# A two-helix minibinder against ribosomal silencing factor RsfS

The target is RsfS from Alphaproteobacteria: MQPRDSADVVLDLILKRLDDMKAEETVTIDLRGKSAFSDYMVITTGRSNRHVGSLAETVAKGLKESGNKKLHIEGLPNCDWVLIDTGEVIVHVFRPEVREFYNLERLWTQSPGDDKIELKAV

The starting binder has 63 residues: MSEEEEEELRRMRYEAIRAFYDAFDAVPRLARAGGGYSKEEIQEMFEQIYKEYMYVLEKLAER

Backbone model:
């Protein structure tokens, strides 16, 4: 069983908060059908360490206020790269040069078993 | 599933994510300390870390 509505709600919350705080170049990767550990991955950019920290903080705050009790954050307080695991969605907030260096988008777009990504109706 | 089993699975996921983050974070430090890694070698390190930890995360998620 896939709680698609729950993951979509979490994703929408994250994307709105990132947009409100002026995150740059936000990319969403649909992991359903490729991976079981999360439904989505979000990769985005903050202009500075302070901006990265603010983006991470607003996302974390929104999720905690919605009742998420399993939030996991790595990368504070340095904020070169912050990872937020919500369960349903994994969020990566990078400084620009760090994002270019890791190139996580490439790793996920090279997943085996391609072309099987379809939404499952329940 | 009991509360204890749920907490254990959360702990295992937590540790896997932390290990993944730490492994990725270590690559830039190794590249700077070694002074000899090519872009291709660095990408291979990321791919190895990706494969290893994605396998772990997939197995935990099947629970």
């Amino acid at each position: 069983m896939q709680p698609r509505d729950s993951a979509d709600v979490v994703l929408d919350l994250i994307l709105k908060r990132l947009d409100d705080m002026k995150a740059e170049e936000t990319v969403t990767i649909d992991l359903r059908g490729k991976s079981a550990f999360s439904d989505y991955m979000v990769i985005t950019t903050g202009r500075s360490n302070r901006h990265v920290g603010s983006l991470a903080e607003t996302v974390a705050k929104g999720l905690k206020e919605s009742g998420n009790k399993k939030l996991h954050i790595e990368g504070l307080p340095n904020c070169d790269w912050v990872l937020i695991d919500t369960g349903e969605v994994i969020v990566h907030v990078f400084r620009p040069e760090v994002r270019e260096f890791y190139n996580l988008e490439r790793l996920w777009t090279q997943s085996p078993g391609d072309d099987k990504i379809e939404l499952k109706a329940v | 599933m009991s509360e204890e089993e749920e907490e254990e699975l959360r702990r295992m996921r937590y540790e896997a994510i932390r290990a993944f983050y730490d492994a990725f974070d270590a690559v830039p430090r190794l590249a700077r300390a070694g002074g000899g890694y090519s872009k291709e070698e660095i990408q291979e390190m990321f791919e190895q870390i990706y494969k290893e930890y994605m396998y772990v995360l997939e197995k935990l998620a099947e629970r």

The binder's first helix crosses target strands bearing His72, Glu74, Trp81, Leu83 and Asp85. Its second runs from a helical patch of target Phe101, Tyr102, Leu107 and Trp108 to the target loop from Ser35 to Ser38.

All structures and binding effects here come from computation, not measurement. Each step mutates the running best binder, and mutations carry forward only where stated.

Step 1. The binder takes histidine in place of Tyr21, leucine in place of Tyr50 and methionine in place of Leu57. Tyr21 lies against target Glu74, Gly75, Trp81 and Leu83, Tyr50 against target Leu107 and Trp108, and Leu57 against target Phe37. The combination likely disfavors complex formation strongly. No reliable bound arrangement emerges; shrinking two interface tyrosines at once may remove too much packing.

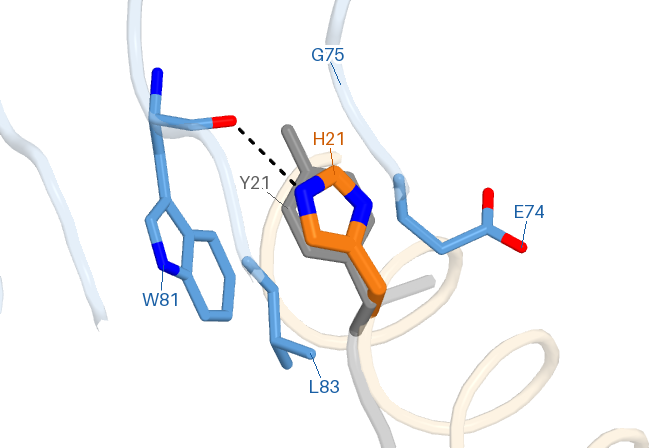
Histidine (orange) in place of Tyr21 (gray), with target Glu74, Gly75, Trp81 and Leu83 (blue). Throughout, dashed lines are the polar contacts of just the one model drawn; a bond that most other predictions lack is treated as absent in the text.

Step 2. Tyrosine goes in place of both Ile17, which rests on target His72 and Leu83, and Asp25, which grazes target Trp81 and Tyr102. After these mutations, the binder is predicted to show a large loss in affinity relative to the running best. Its placement becomes uncertain, perhaps because a rigid ring fits poorly at position 17, though neither mutation is tested alone.

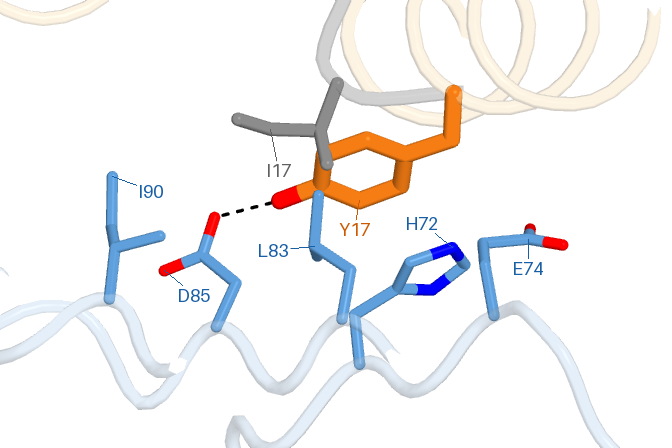
Tyrosine in place of Ile17, near target His72, Leu83 and Asp85.

Step 3. Valine in place of Tyr21 accompanies tyrosine in place of Asp25. Tyr21 hydrogen-bonds to the backbone of target Trp81, a residue Asp25 only brushes. Effect on affinity: none expected. The binder shifts, Val21 retains part of the old packing, and Tyr25 hydrogen-bonds to the target backbone at Gly75, Asp80 and Trp81. The new tyrosine may compensate for the old.

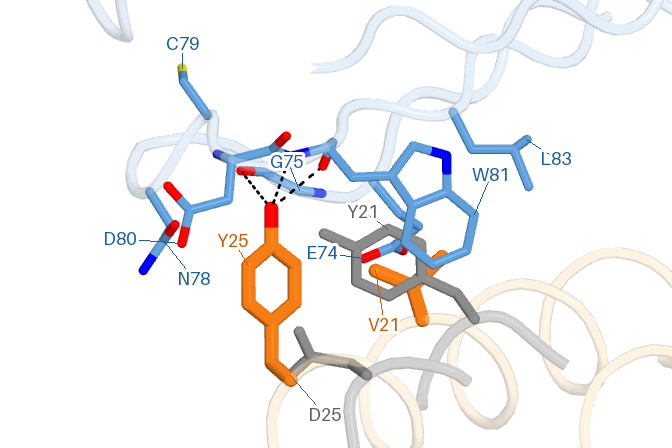
Valine in place of Tyr21 and tyrosine in place of Asp25, near target Gly75, Asp80 and Trp81.

Step 4. Arginine goes in place of Glu6, which has no lasting target contact. This likely leaves complex formation unaffected. The arginine finds no steady partner either, so the charge reversal is probably too remote to matter.

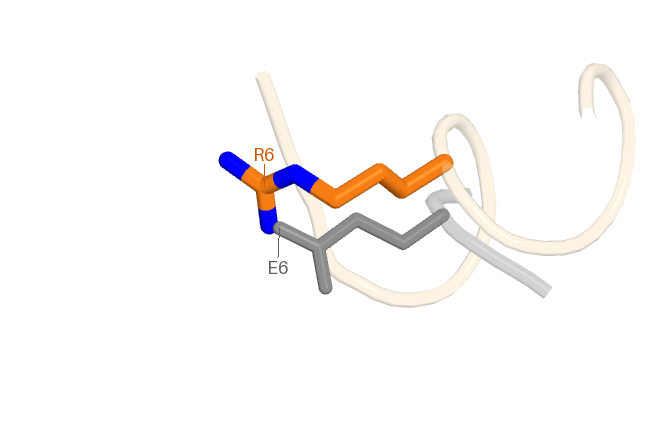
Arginine in place of Glu6, with no target residue close enough to draw.

Step 5. The binder takes histidine in place of Tyr14, methionine in place of Phe24 and asparagine in place of Glu58. Tyr14 touches target His72; Phe24 meets target Trp81, Tyr102, Leu104 and Leu107; Glu58 hydrogen-bonds to target Ser35 and Ala36. Afterward, the binder is expected to show a large gain in affinity, and it becomes the running best. His14 stays on target His72, Met24 keeps target Trp81 and Tyr102, and Asn58 bonds to the target backbone at Ala36 and Phe37. Binder Phe20 now reaches target Trp81, and binder Tyr50 hydrogen-bonds to target Trp108. The helices may seat better, but no single mutation can be credited.

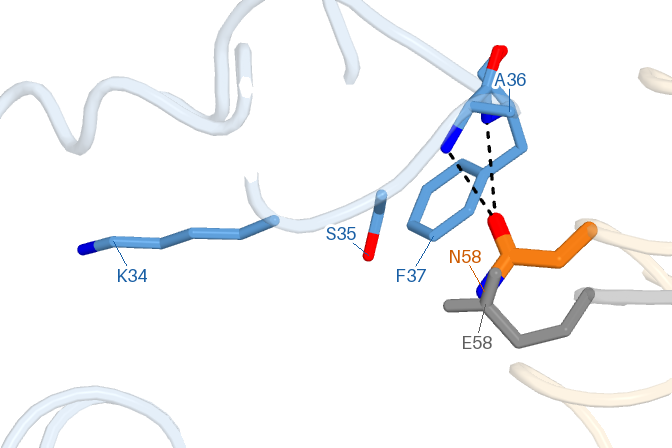
Asparagine in place of Glu58, near target Ser35, Ala36 and Phe37.

Step 6. Lysine goes in place of Glu62, which skims target Ala36. Predicted effect on affinity: strongly detrimental. Lys62 holds no steady contact, while binder Asn58 gains a hydrogen bond to target Ser35. These contacts do not explain the loss.

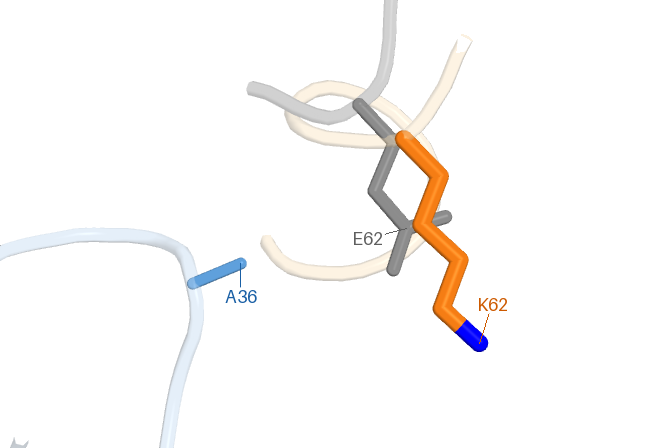
Lysine in place of Glu62, near target Ala36.

Step 7. Arginine in place of Pro28 accompanies threonine in place of Val56. Pro28 rests on target Phe101 and Tyr102; Val56 has no stable target partner. The pair likely favors complex formation, and both carry forward. Arg28 keeps the aromatic contacts, reaches target Val98 and forms a salt bridge with target Asp80, while binder Ala31 meets target Phe101. Thr56 remains unengaged, so the contacts suggest, without isolating it, a benefit from arginine's long stem and charged tip.

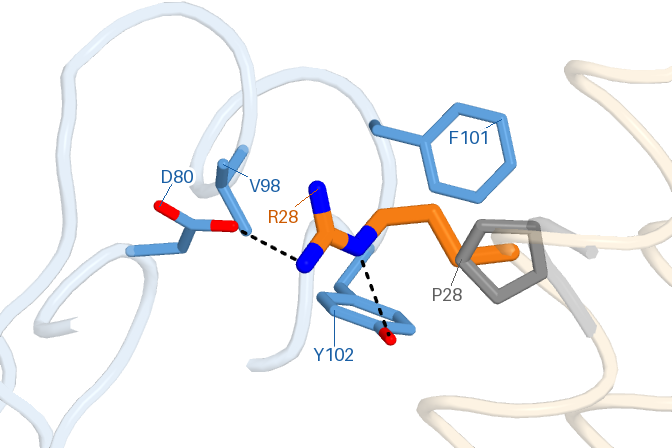
Arginine in place of Pro28, near target Asp80, Val98, Phe101 and Tyr102.

Step 8. Isoleucine goes in place of Ala61, which sits against target Ala36 and Phe37. After this mutation, the binder is predicted to lose much affinity relative to the running best. Ile61 keeps both partners, but binder Asn58 loses its bond to the target Ala36 backbone, and contacts around target Phe37 rearrange. The extra bulk probably disturbs the fit against the loop.

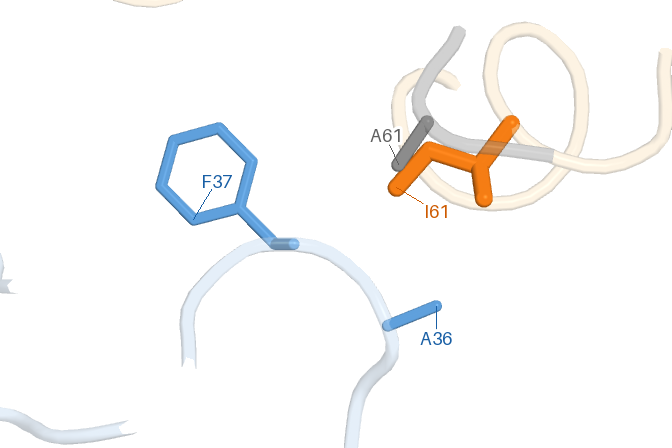
Isoleucine in place of Ala61, near target Ala36 and Phe37.

Step 9. Lysine goes in place of Asp25, whose backbone hydrogen-bonds to target Tyr102. No effect on affinity is expected. Lys25 touches target Trp81 and forms a salt bridge with target Asp80, which may add little because binder Arg28 already pairs with that carboxylate.

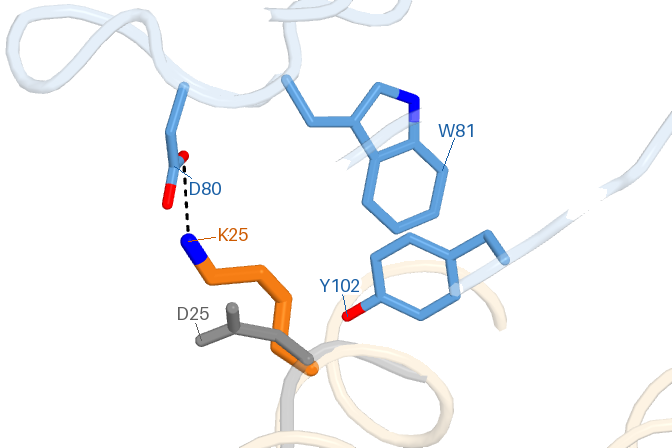
Lysine in place of Asp25, near target Asp80, Trp81 and Tyr102.

Step 10. Threonine in place of His14 accompanies tryptophan in place of Phe20. His14 touches target His72, and Phe20 touches target Trp81 and Leu83. The pair likely disfavors complex formation. Those contacts persist, and Trp20 also reaches target His92 and Leu104, so the contacts offer no clear cause.

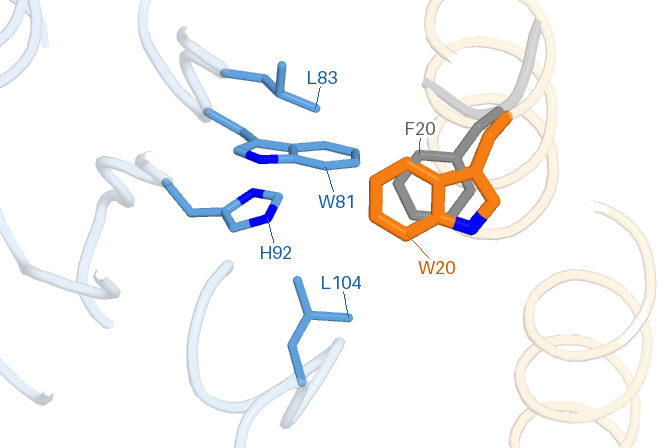
Tryptophan in place of Phe20, near target Trp81, Leu83, His92 and Leu104.

Step 11. Valine goes in place of Met54, which lies against target Phe37 and Trp108. After this mutation, the binder is predicted to gain affinity over the running best, and valine is kept. It touches both rings, although binder Ala61 loses target Phe37. A compact hydrophobic side chain may fit here while giving up less freedom than flexible methionine.

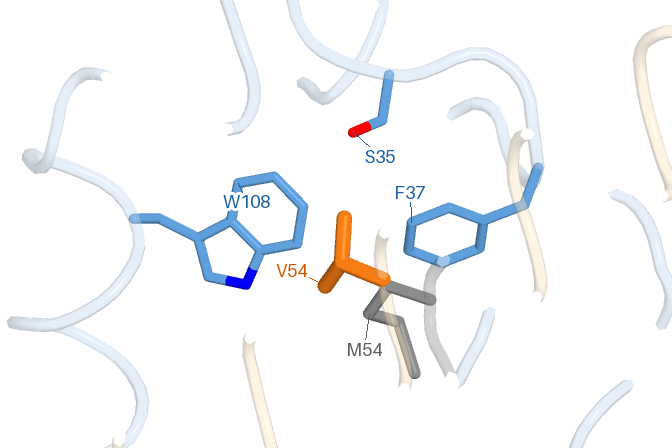
Valine in place of Met54, near target Ser35, Phe37 and Trp108.

Step 12. The binder takes methionine in place of Ile17, asparagine in place of Arg18 and tyrosine in place of Phe46. Ile17 touches target His72, Leu83 and Asp85; Arg18 forms a salt bridge with target Glu74; Phe46 meets target Phe101 and Tyr102. Effect on affinity: none expected. Met17 loses target Leu83, Asn18 trades the salt bridge for a hydrogen bond, and Tyr46 bonds to the target Phe101 backbone. Gains and losses may cancel.

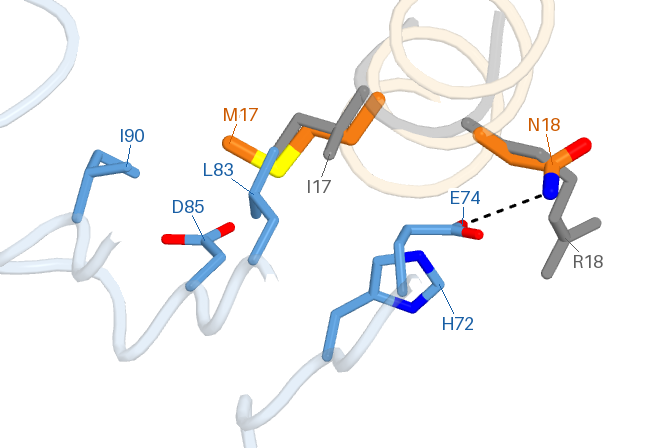
Methionine in place of Ile17 and asparagine in place of Arg18, near target His72, Glu74 and Leu83.

Step 13. Valine goes in place of Ile17, the neighbor of target His72, Leu83 and Asp85. This likely leaves complex formation unaffected. Only the Asp85 contact disappears, suggesting that a smaller aliphatic group covers the strands adequately.

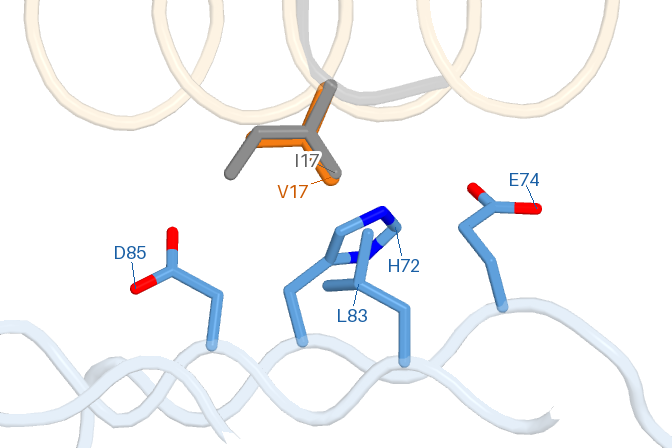
Valine in place of Ile17, near target His72, Leu83 and Asp85.

Step 14. Histidine in place of Tyr21 accompanies proline in place of Arg28. Tyr21 covers target Glu74, Gly75, Trp81 and Leu83; Arg28 engages target Asp80, Val98, Phe101 and Tyr102. Afterward, the binder is expected to lose affinity relative to the running best. His21 keeps the bond to the target Trp81 backbone but leaves Gly75 and Leu83, and Pro28 retains only target Phe101. Reduced packing and the missing salt bridge may both contribute.

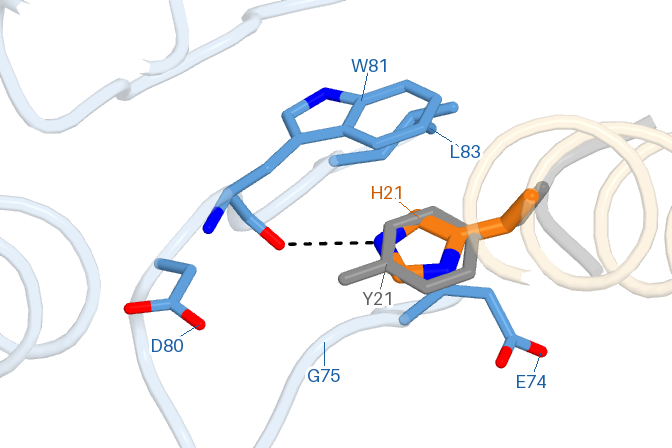
Histidine in place of Tyr21, near target Glu74, Trp81 and Leu83.

Step 15. Leucine in place of Phe46 accompanies glutamate in place of Asn58. Phe46 touches target Phe101 and Tyr102; Asn58 hydrogen-bonds to target Ser35, Ala36 and Phe37. Expected effect on affinity: none. Leu46 keeps both partners, while Glu58 bonds only to target Ser35. Asparagine's bonds to the loop backbone may therefore be dispensable, at least alongside Leu46.

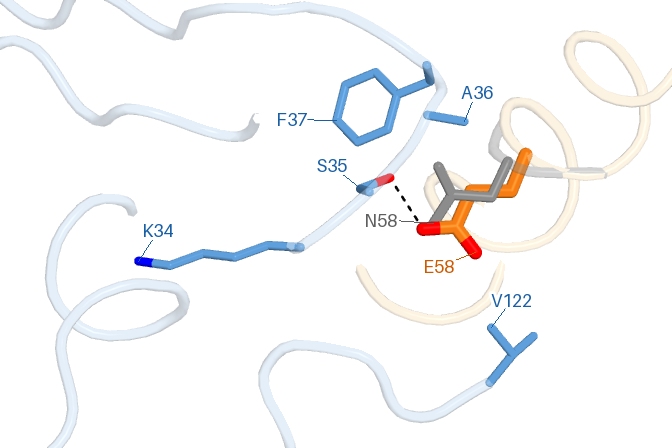
Glutamate in place of Asn58, near target Ser35, Ala36 and Phe37.

Step 16. Glutamine goes in place of Val54, which contacts target Phe37 and Trp108. This likely disfavors complex formation. Gln54 reaches the same rings, but binder His14 and Asn58 lose hydrogen bonds to target Lys70 and Ser35, respectively. Stripping water from a polar amide in this aromatic setting is probably costly.

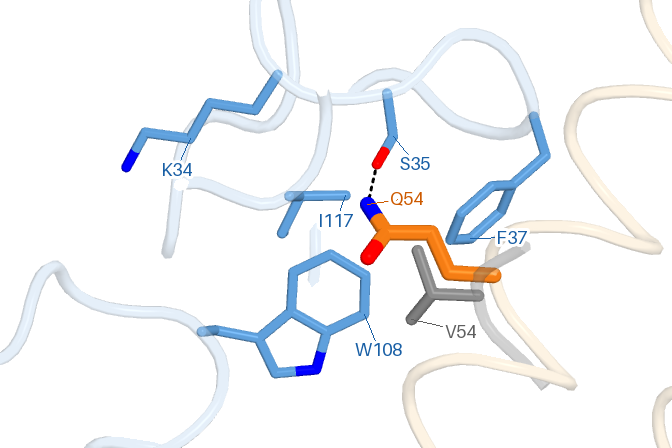
Glutamine in place of Val54, near target Phe37 and Trp108.

Step 17. The binder takes isoleucine in place of Phe20, tyrosine in place of Arg28 and asparagine in place of Glu47. Phe20 touches target Trp81 and Leu83, Arg28 spans target Asp80 and the helical patch, and Glu47 meets target Leu107. Afterward, the binder is predicted to show a large loss in affinity. Asn47 keeps its partner, but Ile20 has no steady contact and Tyr28 holds only target Phe101. Losing both strand packing and the salt bridge is a plausible cause.

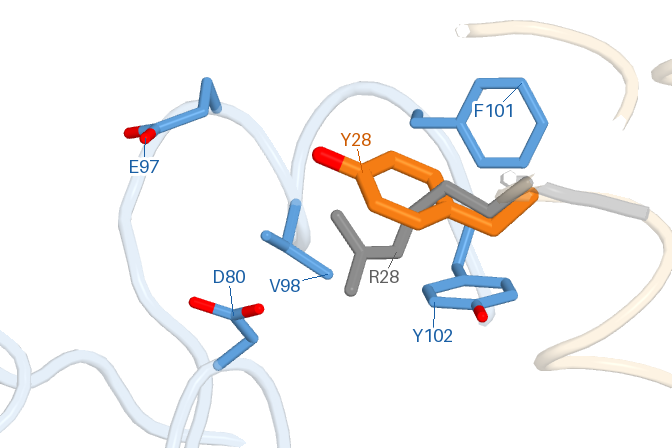
Tyrosine in place of Arg28, near target Asp80, Phe101 and Tyr102.

Step 18. The binder takes glutamine in place of Phe20, alanine in place of Tyr21 and leucine in place of Met24. All three outgoing residues touch target Trp81. Predicted effect on affinity: strongly detrimental. Gln20 scarcely reaches the target, Ala21 keeps only target Glu74, and Leu24 keeps target Trp81 but loses Tyr102. Together they probably dismantle much of the hydrophobic cluster around that tryptophan.

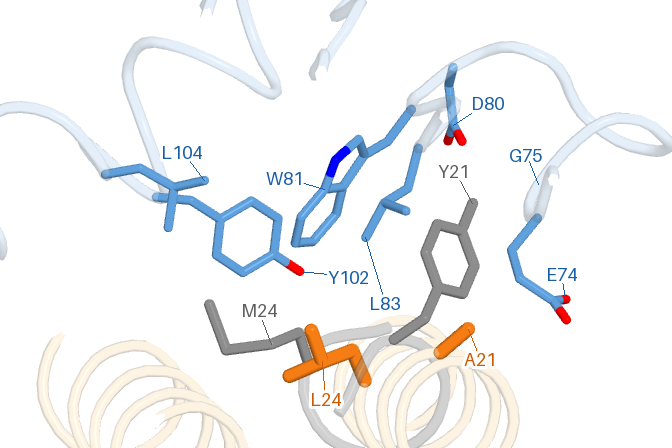
Alanine in place of Tyr21 and leucine in place of Met24, near target Glu74, Trp81 and Tyr102.

The overall best design comes from step 11 and is predicted to bind far better than the start. It carries His14, Met24, Arg28, Val54, Thr56 and Asn58: MSEEEEEELRRMRHEAIRAFYDAMDAVRRLARAGGGYSKEEIQEMFEQIYKEYVYTLNKLAER

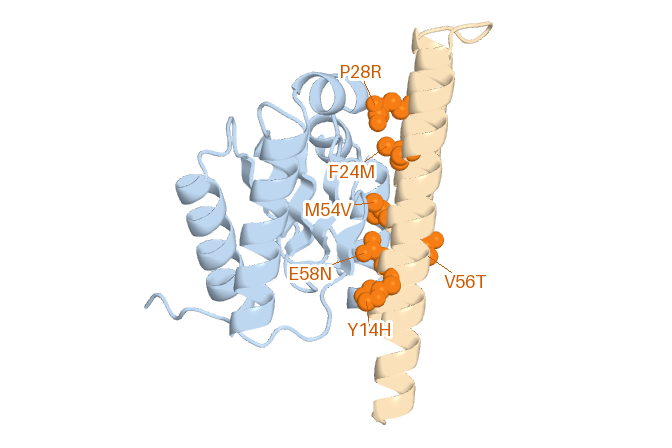
The final complex, with the target pale blue, the binder pale orange and the mutated side chains as orange spheres.

On the first helix, the predictions favor hydrophobic cover for target Trp81 and Leu83, supplied by binder Phe20, Tyr21 and Met24, with isoleucine or valine at position 17. Around this core, binder Arg13, Arg18 and Arg28 pair with target Asp85, Glu74 and Asp80, respectively. Arg28 also lies along target Phe101 and Tyr102; Arg18 appears replaceable, and Arg13 is untested.

On the second helix, they favor a hydrophobic residue at position 46 against target Phe101, Tyr50 against target Leu107 and Trp108, and compact, nonpolar Val54 against target Phe37 and Trp108. The target loop is suited by a hydrogen-bonding residue at binder position 58 and a small one at 61. The predictions argue against glutamine at 54, isoleucine at 61 and lysine at 62, and, from combined mutations only, against tyrosine at 17, replacing Phe20 or Arg28, and giving up Tyr21 without compensating contacts.